# Minibinder variants against coatomer subunit epsilon

Target, coatomer subunit epsilon: MFLYRAYIAQRKYGVVLDDINPGAAPELQAVRMLAKYLSSEDQRYATIAEMEKKMAKSVDINNRTFLLMAASMYLYEQNTDSALRTLHQGECLECMAMSIQIFLKLDRLDLARKELKKMHEQDEDATLTQLSTAWVNLAMGGDKLQDAYYIFQEMADK

Starting binder: SEEDFMLDLIFPHYENGSPEKKEIKKLMLKLLKLDANGLGHSPEAKEVMRLLAEGFAELRAKIEAEEAAEAAN

Here is the predicted structure of the unmutated complex.
């Protein structure tokens, strides 16, 4: 899974499309869908329509990979409302972390802090919870940058 | 770049013009990848955590220096 996310980050969409056939497991199909979306502007409308059909069937609400990739496509379209609604369907830390990043981009630190509290209640010790805490501290600036430093120093000492 | 695209989706809000912030974003993604592969307590993950702490300390020092320079003007 993270291998194909790395290929997308390197713009190696062809590798993803060649290695993942259309009949693969649902998580891999979500990654392939994002690669298809990013590989060609001519196919983006059709790819979003395909994604929305899958979401309407409610088959993938427990598939965090699908939710993250769908939200990513909505963000690329600058449709933050649809991205947030998509992420709200998930109860995973990754969905909460991505929602926090959207709130920070919207300059809604209040909503980002509220979502961060939900992450802490779910799994305080998770790496993603700690990274999200550091990211919110970075956005707050000032003395909070010191708090972010201590987060990583403490994590390294464990 | 697509690395910046993924980082902007997970960790938006920061301009791509700051080398310190870019390095912090890359290190965070590396740590998430290590953690997801069960290597969150590995020596490599601990080194990434140390580099992250150093990155935030450097970023704070740079911001404080810039604020001091602006106050002098």
């Amino acid at each position: 899974m993270f291998l194909y996310r790395a290929y997308i980050a390197q713009r190696k969409y062809g590798v993803v499309l060649d290695d993942i056939n259309p009949g693969a497991a649902p998580e891999l199909q979500a990654v392939r869908m994002l690669a298809k979306y990013l590989s060609s502007e001519d196919q983006r409308y059709a790819t979003i329509a395909e994604m929305e059909k899958k979401m309407a069937k409610s088959v993938d609400i427990n598939n965090r990979t699908f939710l993250l990739m769908a939200a990513s496509m909505y963000l690329y379209e600058q449709n933050t409302d649809s991205a947030l609604r998509t992420l709200h369907q998930g109860e995973c830390l990754e969905c909460m972390a991505m929602s926090i990043q959207i709130f920070l981009k919207l300059d809604r630190l209040d909503l980002a802090r509220k979502e961060l509290k939900k992450m802490h209640e779910q799994d305080e010790d998770a790496t993603l919870t700690q990274l999200s805490t550091a990211w919110v501290n970075l956005a707050m600036g000032g003395d909070k940058l010191q708090d972010a430093y201590y987060i990583f120093q403490e994590m390294a000492d464990k | 770049s697509e690395e910046d695209f993924m980082l902007d989706l997970i960790f938006p809000h920061y301009e791509n013009g700051s080398p310190e912030k870019k390095e912090i974003k890359k290190l965070m993604l590396k740590l998430l990848k290590l953690d997801a592969n069960g290597l969150g307590h590995s020596p490599e993950a601990k080194e990434v955590m140390r580099l992250l702490a150093e990155g935030f300390a450097e970023l704070r020092a740079k911001i404080e220096a810039e604020e001091a320079a602006e106050a002098a003007n």

Every structure described here, and every gain, loss or lack of change in stability, is computed rather than measured.

Variant 1. Replacing binder Leu52 with Phe is predicted to destabilize the complex greatly relative to the starting binder, which remains the working design. Leu52, in helix 3, rests against target Phe152. With Phe there, the calculation cannot place the binder reliably, so there are no new contacts to compare. The site may need leucine's particular size and shape.

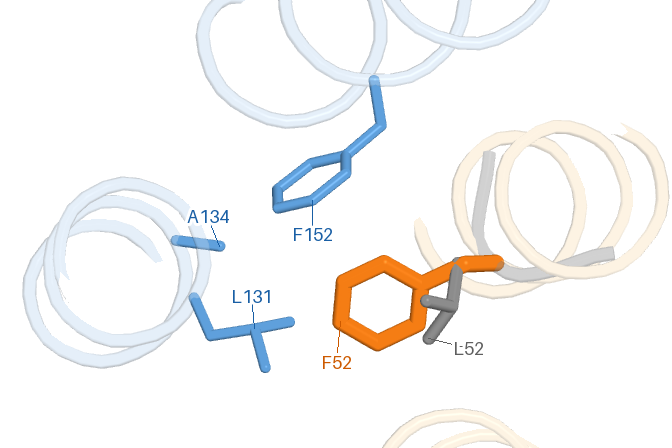
Binder Leu52 to Phe, with the old side chain gray, the new one orange, and target Leu131, Ala134 and Phe152 blue. The close-ups each come from a single predicted structure, whose polar contacts are dashed; a bond that most other predictions lack is treated as absent in the text.

Variant 2. Met6 to His together with Phe56 to Asp leaves predicted stability about the same, and neither is kept. In binder helix 1, His6 reaches target Arg5, Leu68 and Met69, where Met6 has no steady partner. Asp56 loses target Leu138 but stays against Ala148, Tyr149 and Phe152, adding a hydrogen bond to the Tyr149 backbone. The binder shifts, and its gains and losses may cancel.

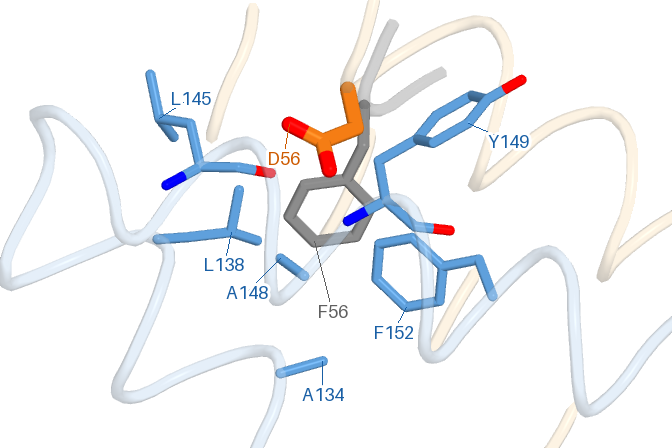
Binder Phe56 to Asp, with target Leu138, Ala148, Tyr149 and Phe152.

Variant 3. Ala53 to Tyr is disfavored by the calculation and dropped. The small helix 3 alanine fits against target Tyr149 and Phe152, whereas tyrosine retains only Tyr149. The binder also moves, rearranging the contacts of its loop, which suggests that the ring does not fit in the original orientation.

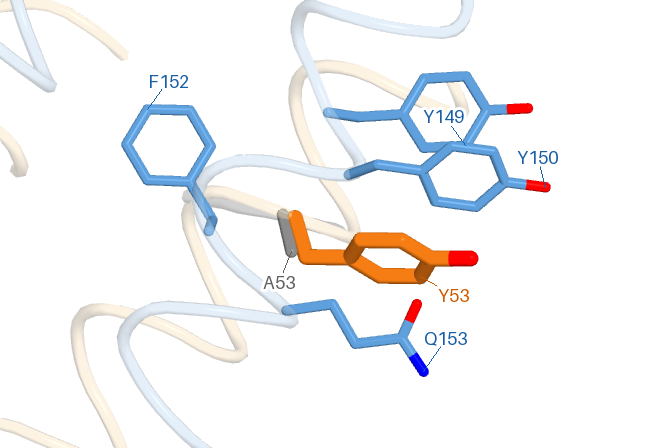
Binder Ala53 to Tyr, with target Tyr149, Tyr150, Phe152 and Gln153.

Variant 4. Leu31 to Tyr with Leu52 to Met is predicted to destabilize the complex severely, so the working design stands. Binder position 31, in helix 2, still meets target Thr127, and position 52 still meets target Phe152. Elsewhere, binder Glu2 and His13 lose target Ala9 and Leu104, respectively. Those losses also occur in the neutral variant 2, so the contacts do not explain the penalty.

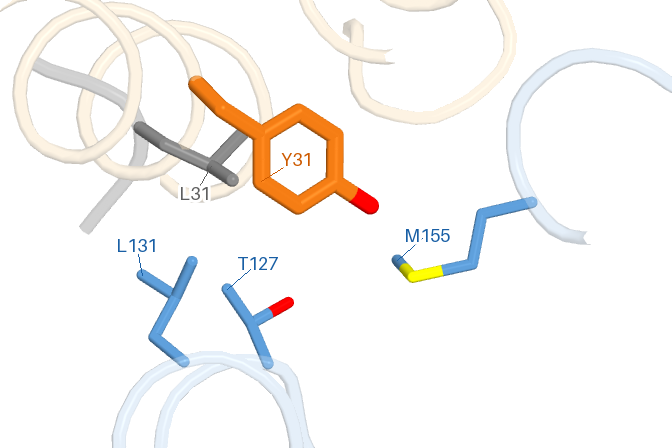
Binder Leu31 to Tyr, with target Thr127, Leu131 and Met155.

Variant 5. His13 to Pro is predicted to stabilize the complex, and this variant becomes the working design. The loop histidine touches target Leu104 and hydrogen-bonds to its backbone, while proline has no lasting target contact. Binder Phe5, Ile10 and Lys25 now reach target Met69, Met98 and Leu138, respectively, although other contacts lapse, including binder Tyr14 with target Trp135. Proline restricts the backbone and may shape the loop so that the flanking helices sit better.

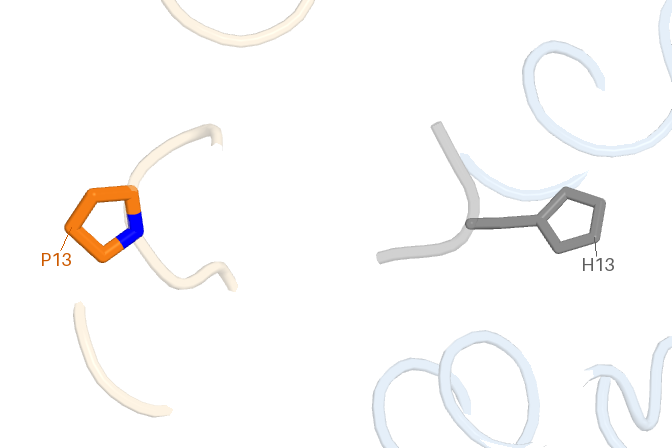
Binder His13 to Pro, with the old binder laid onto the new pose and no target residue near enough to draw.

Variant 6. Ala57 to Leu is neutral in the calculation and is not adopted. Either side chain lies against target Tyr149 from helix 3, so the added bulk seems tolerated but unproductive. Binder Arg60 gains a salt bridge to target Asp143, with no evident net benefit.

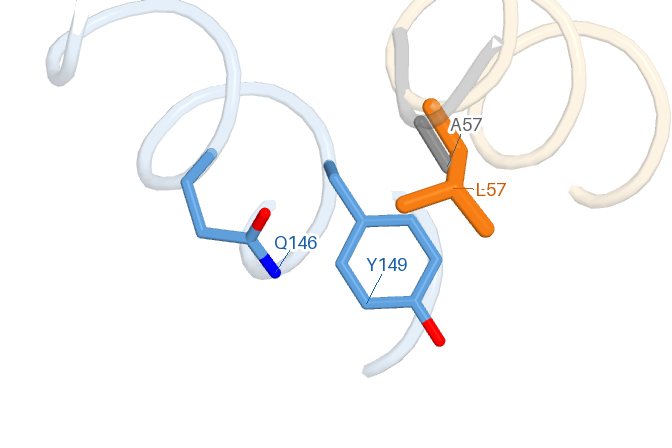
Binder Ala57 to Leu, with target Gln146 and Tyr149.

Variant 7. With Glu2 to Asp, predicted stability is essentially unchanged, and Glu2 stays. The shorter acid, near the start of helix 1, touches target Gln10 instead of Phe2. Binder Phe5 trades target Arg5 and Met69 for Ala9, and binder Ile10 loses target Met98. This helix appears to have several comparable resting positions.

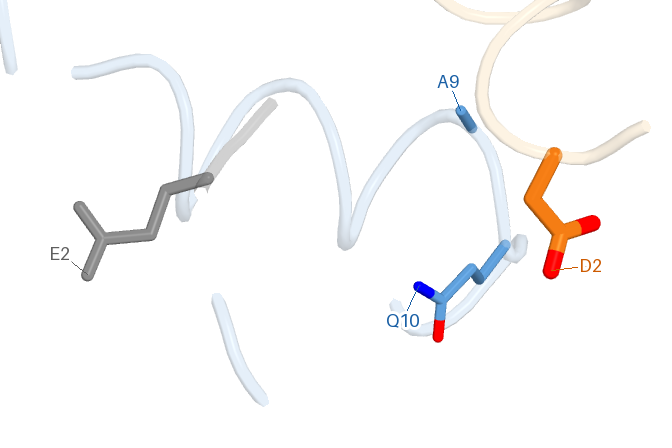
Binder Glu2 to Asp near target Ala9 and Gln10, with the old binder laid onto the new pose.

Variant 8. Phe11 to Met combined with Leu59 to Gly is disfavored by the calculation and set aside. Phe11 in the binder loop nestles against target Gln101, Leu128 and Trp135, but methionine only grazes Gln101. In helix 3, glycine keeps little of leucine's contact with target Leu145 and may also loosen the helix. Either replacement could be responsible.

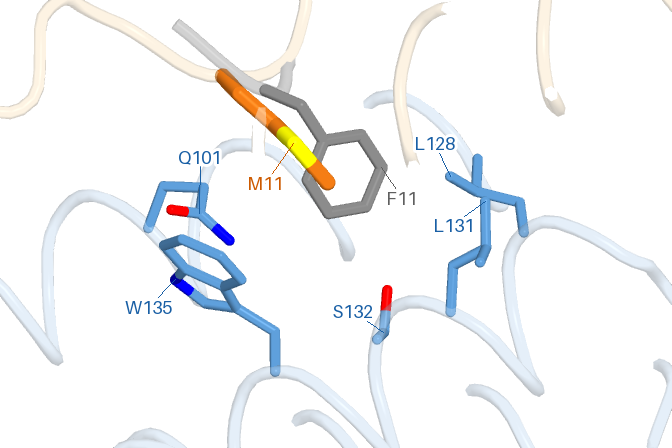
Binder Phe11 to Met, with target Gln101, Leu128 and Trp135.

Variant 9. Ile10 to Val plus Lys25 to Tyr makes no appreciable computed difference, and neither is carried forward. Binder Ile10 lies against target Glu94, Ala97 and Met98, while the smaller valine just brushes Gln101. In helix 2, tyrosine covers target Trp135 and Leu138 as lysine does, suggesting that a ring can substitute for lysine's hydrocarbon stem.

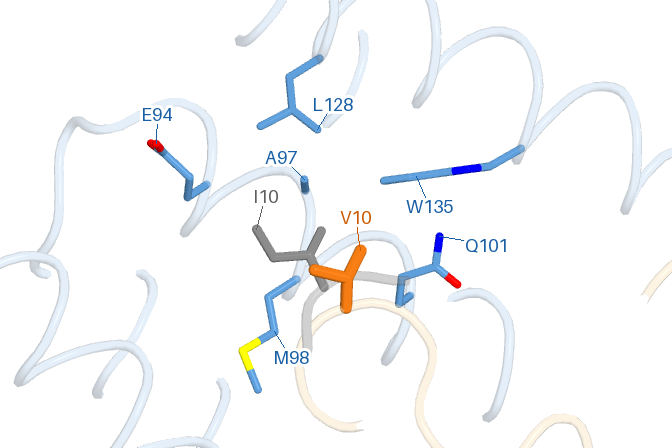
Binder Ile10 to Val, with target Glu94, Ala97, Met98 and Gln101.

Variant 10. Asp4 to Leu with Ala53 to Phe is strongly disfavored by the calculation and discarded. Binder position 4 has no steady target partner in either form. Phe53 keeps target Tyr149 but loses Phe152, and the binder shifts. The resemblance to variant 3 points to bulk at position 53, though Leu4 may contribute.

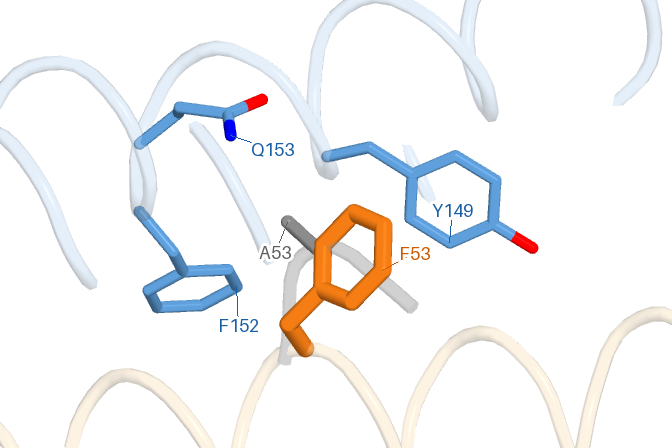
Binder Ala53 to Phe, with target Tyr149, Phe152 and Gln153.

Variant 11. Phe11 to Val and Leu32 to Val together are predicted to destabilize the complex and are not kept. Val11 loses target Gln101 and Leu128 and scarcely reaches Trp135. In helix 2, Val32 retains target Leu131 but loses Leu128. Shortening both side chains probably leaves this largely hydrophobic patch poorly covered.

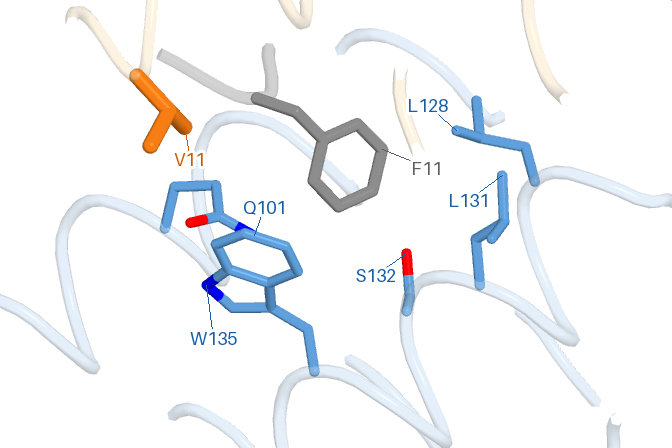
Binder Phe11 to Val, with target Gln101, Leu128, Leu131 and Trp135.

Variant 12. Phe56 to Val has little predicted effect, and the working design keeps Phe56. Valine still meets target Leu138, Tyr149 and Phe152 while giving up Leu145 and Ala148. Together with variant 2, this suggests that the ring is dispensable despite its broad contact.

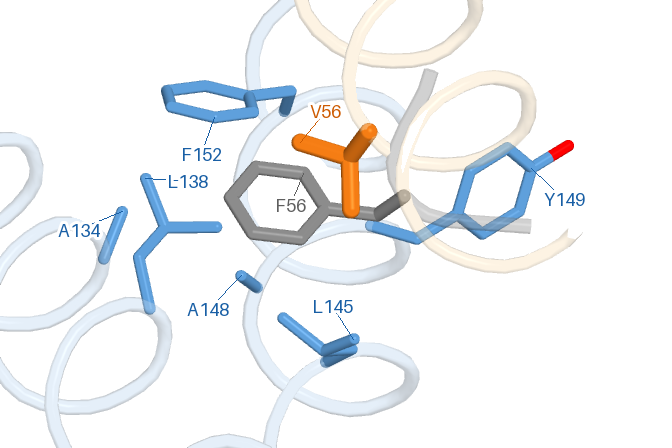
Binder Phe56 to Val, with target Leu138, Leu145, Ala148, Tyr149 and Phe152.

Variant 13. Arg60 to Ala is predicted to destabilize the complex, so arginine stays. From helix 3, Arg60 lies along target Leu145 and Gln146 and hydrogen-bonds to the latter. Alanine touches only Leu145, and binder Phe5 also loses target Met69. Arginine's long stem and polar tip probably suit this mixed surface.

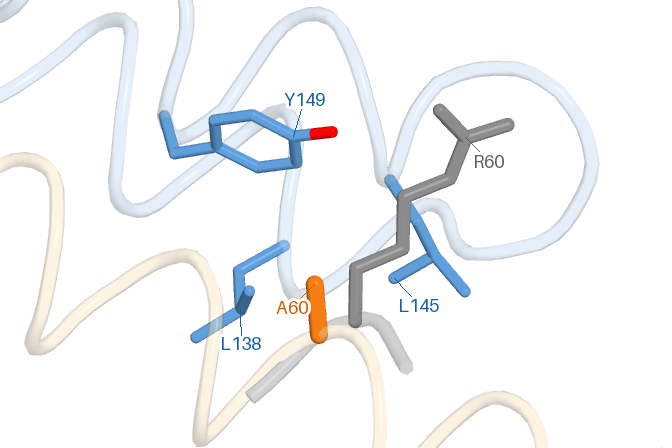
Binder Arg60 to Ala near target Leu138, Leu145 and Tyr149, with the old binder laid onto the new pose.

Variant 14. Glu2 to Leu with Asp8 to Glu is favored by the calculation, and both enter the working design. Binder position 2 exchanges target Phe2 for a glancing contact with Val31, while position 8 has no steady partner before or after. Binder Phe5 gains target Val31 and binder Ile10 gains target Leu68, so helix 1 may settle better on this nonpolar surface. Binder Arg60 also forms a salt bridge with target Asp143, as in the neutral variant 6. Neither replacement can be credited alone.

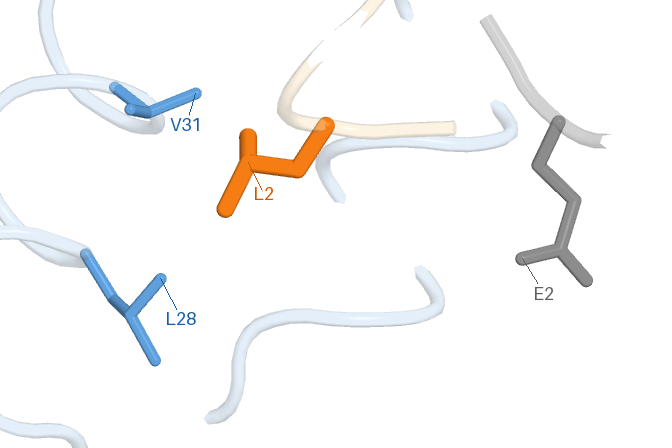
Binder Glu2 to Leu near target Leu28 and Val31, with the old binder laid onto the new pose.

Variant 15. For Met6 to Leu with Tyr14 to Trp, computed stability holds about level, and the working design is unchanged. Leu6 preserves methionine's contacts with target Thr65 and Leu68. In the loop, Trp14 reaches target Lys105, whereas Tyr14 by now has no steady partner, but the added contact brings no apparent advantage.

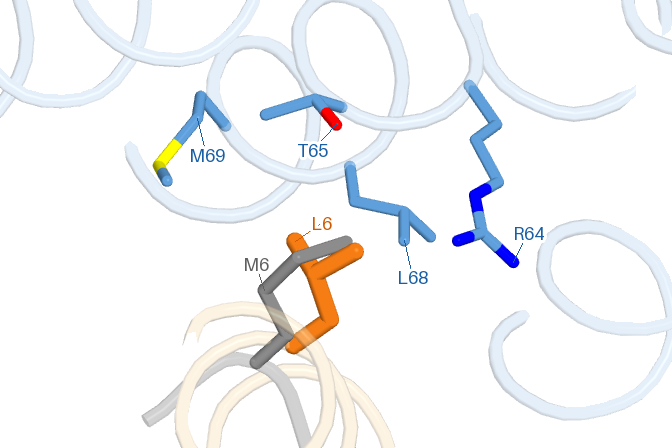
Binder Met6 to Leu, with target Arg64, Thr65, Leu68 and Met69.

Variant 16. Phe11 to Tyr with Tyr14 to Trp is disfavored by the calculation and dropped. Tyr11 keeps target Gln101 and Leu128 but loses Trp135, while binder Trp14 again meets target Lys105. Among other changes, binder Arg60 moves its hydrogen bond from target Gln146 to the Gly142 backbone. Since Trp14 also occurs in the neutral variant 15, the hydroxyl at position 11 is the likelier cause, though it is not isolated.

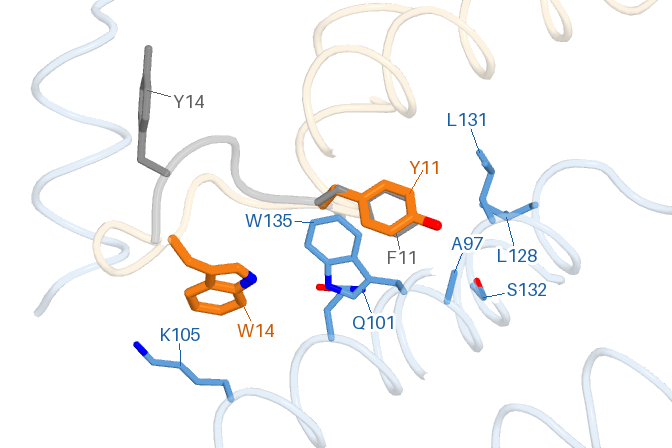
Binder Phe11 to Tyr and Tyr14 to Trp, with target Gln101, Lys105, Leu128 and Trp135.

Variant 17. Phe5 to Leu plus Tyr14 to Phe is predicted to destabilize the complex and is not adopted. In helix 1, Leu5 keeps target Val31 and Met69 but trades Leu34 for Arg5. Binder Phe14 gains target Trp135 and Leu138. Poorer hydrophobic packing at position 5 may outweigh that gain, but the two effects cannot be separated.

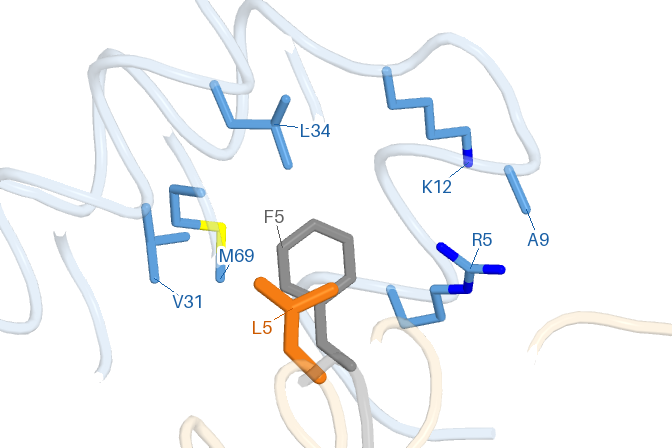
Binder Phe5 to Leu, with target Arg5, Val31, Leu34 and Met69.

The best design overall is variant 14, which carries Glu2 to Leu, Asp8 to Glu and His13 to Pro. The calculation strongly favors it over the starting binder and models its interface with confidence.

Final binder: SLEDFMLELIFPPYENGSPEKKEIKKLMLKLLKLDANGLGHSPEAKEVMRLLAEGFAELRAKIEAEEAAEAAN

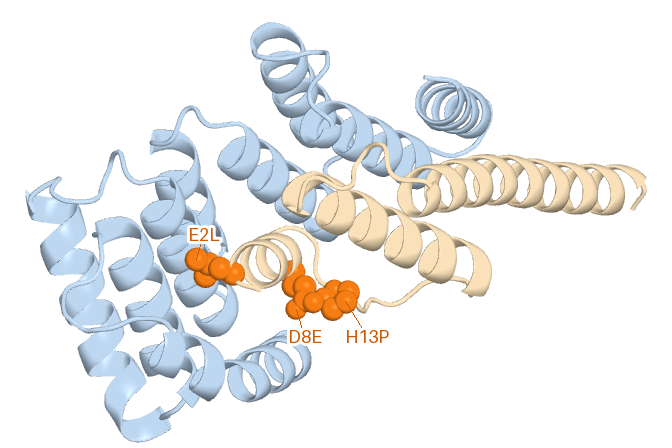
The final complex, with the target pale blue, the binder pale orange and side chains that differ from the start as orange spheres.

The predictions favor a binder that covers this target's nonpolar helical surfaces with closely fitting side chains. In helix 1, hydrophobic Phe5, Met6, Leu9 and Ile10 cover target Val31, Leu34, Leu68, Met69 and Met98. In the loop, proline is favored over histidine at 13, and Phe appears preferred at 11, against target Gln101, Leu128 and Trp135, although every replacement there comes paired with another. In helix 2, nonpolar Met28 and Leu32 pack around target Leu131, while binder Asp35 hydrogen-bonds to target Thr127.

In helix 3, the predictions favor Leu52 against target Phe152, a small residue at 53 beside target Tyr149, and the long, charged Arg60 reaching target Asp143 and Gln146. Binder positions 56 and 57 are more forgiving. The changes to avoid are aromatic rings at 52 or 53, truncation of Arg60 and, more tentatively, loss of Phe5 or Phe11. Residues at the margins also deserve attention, since all the retained replacements make little or no direct contact with the target.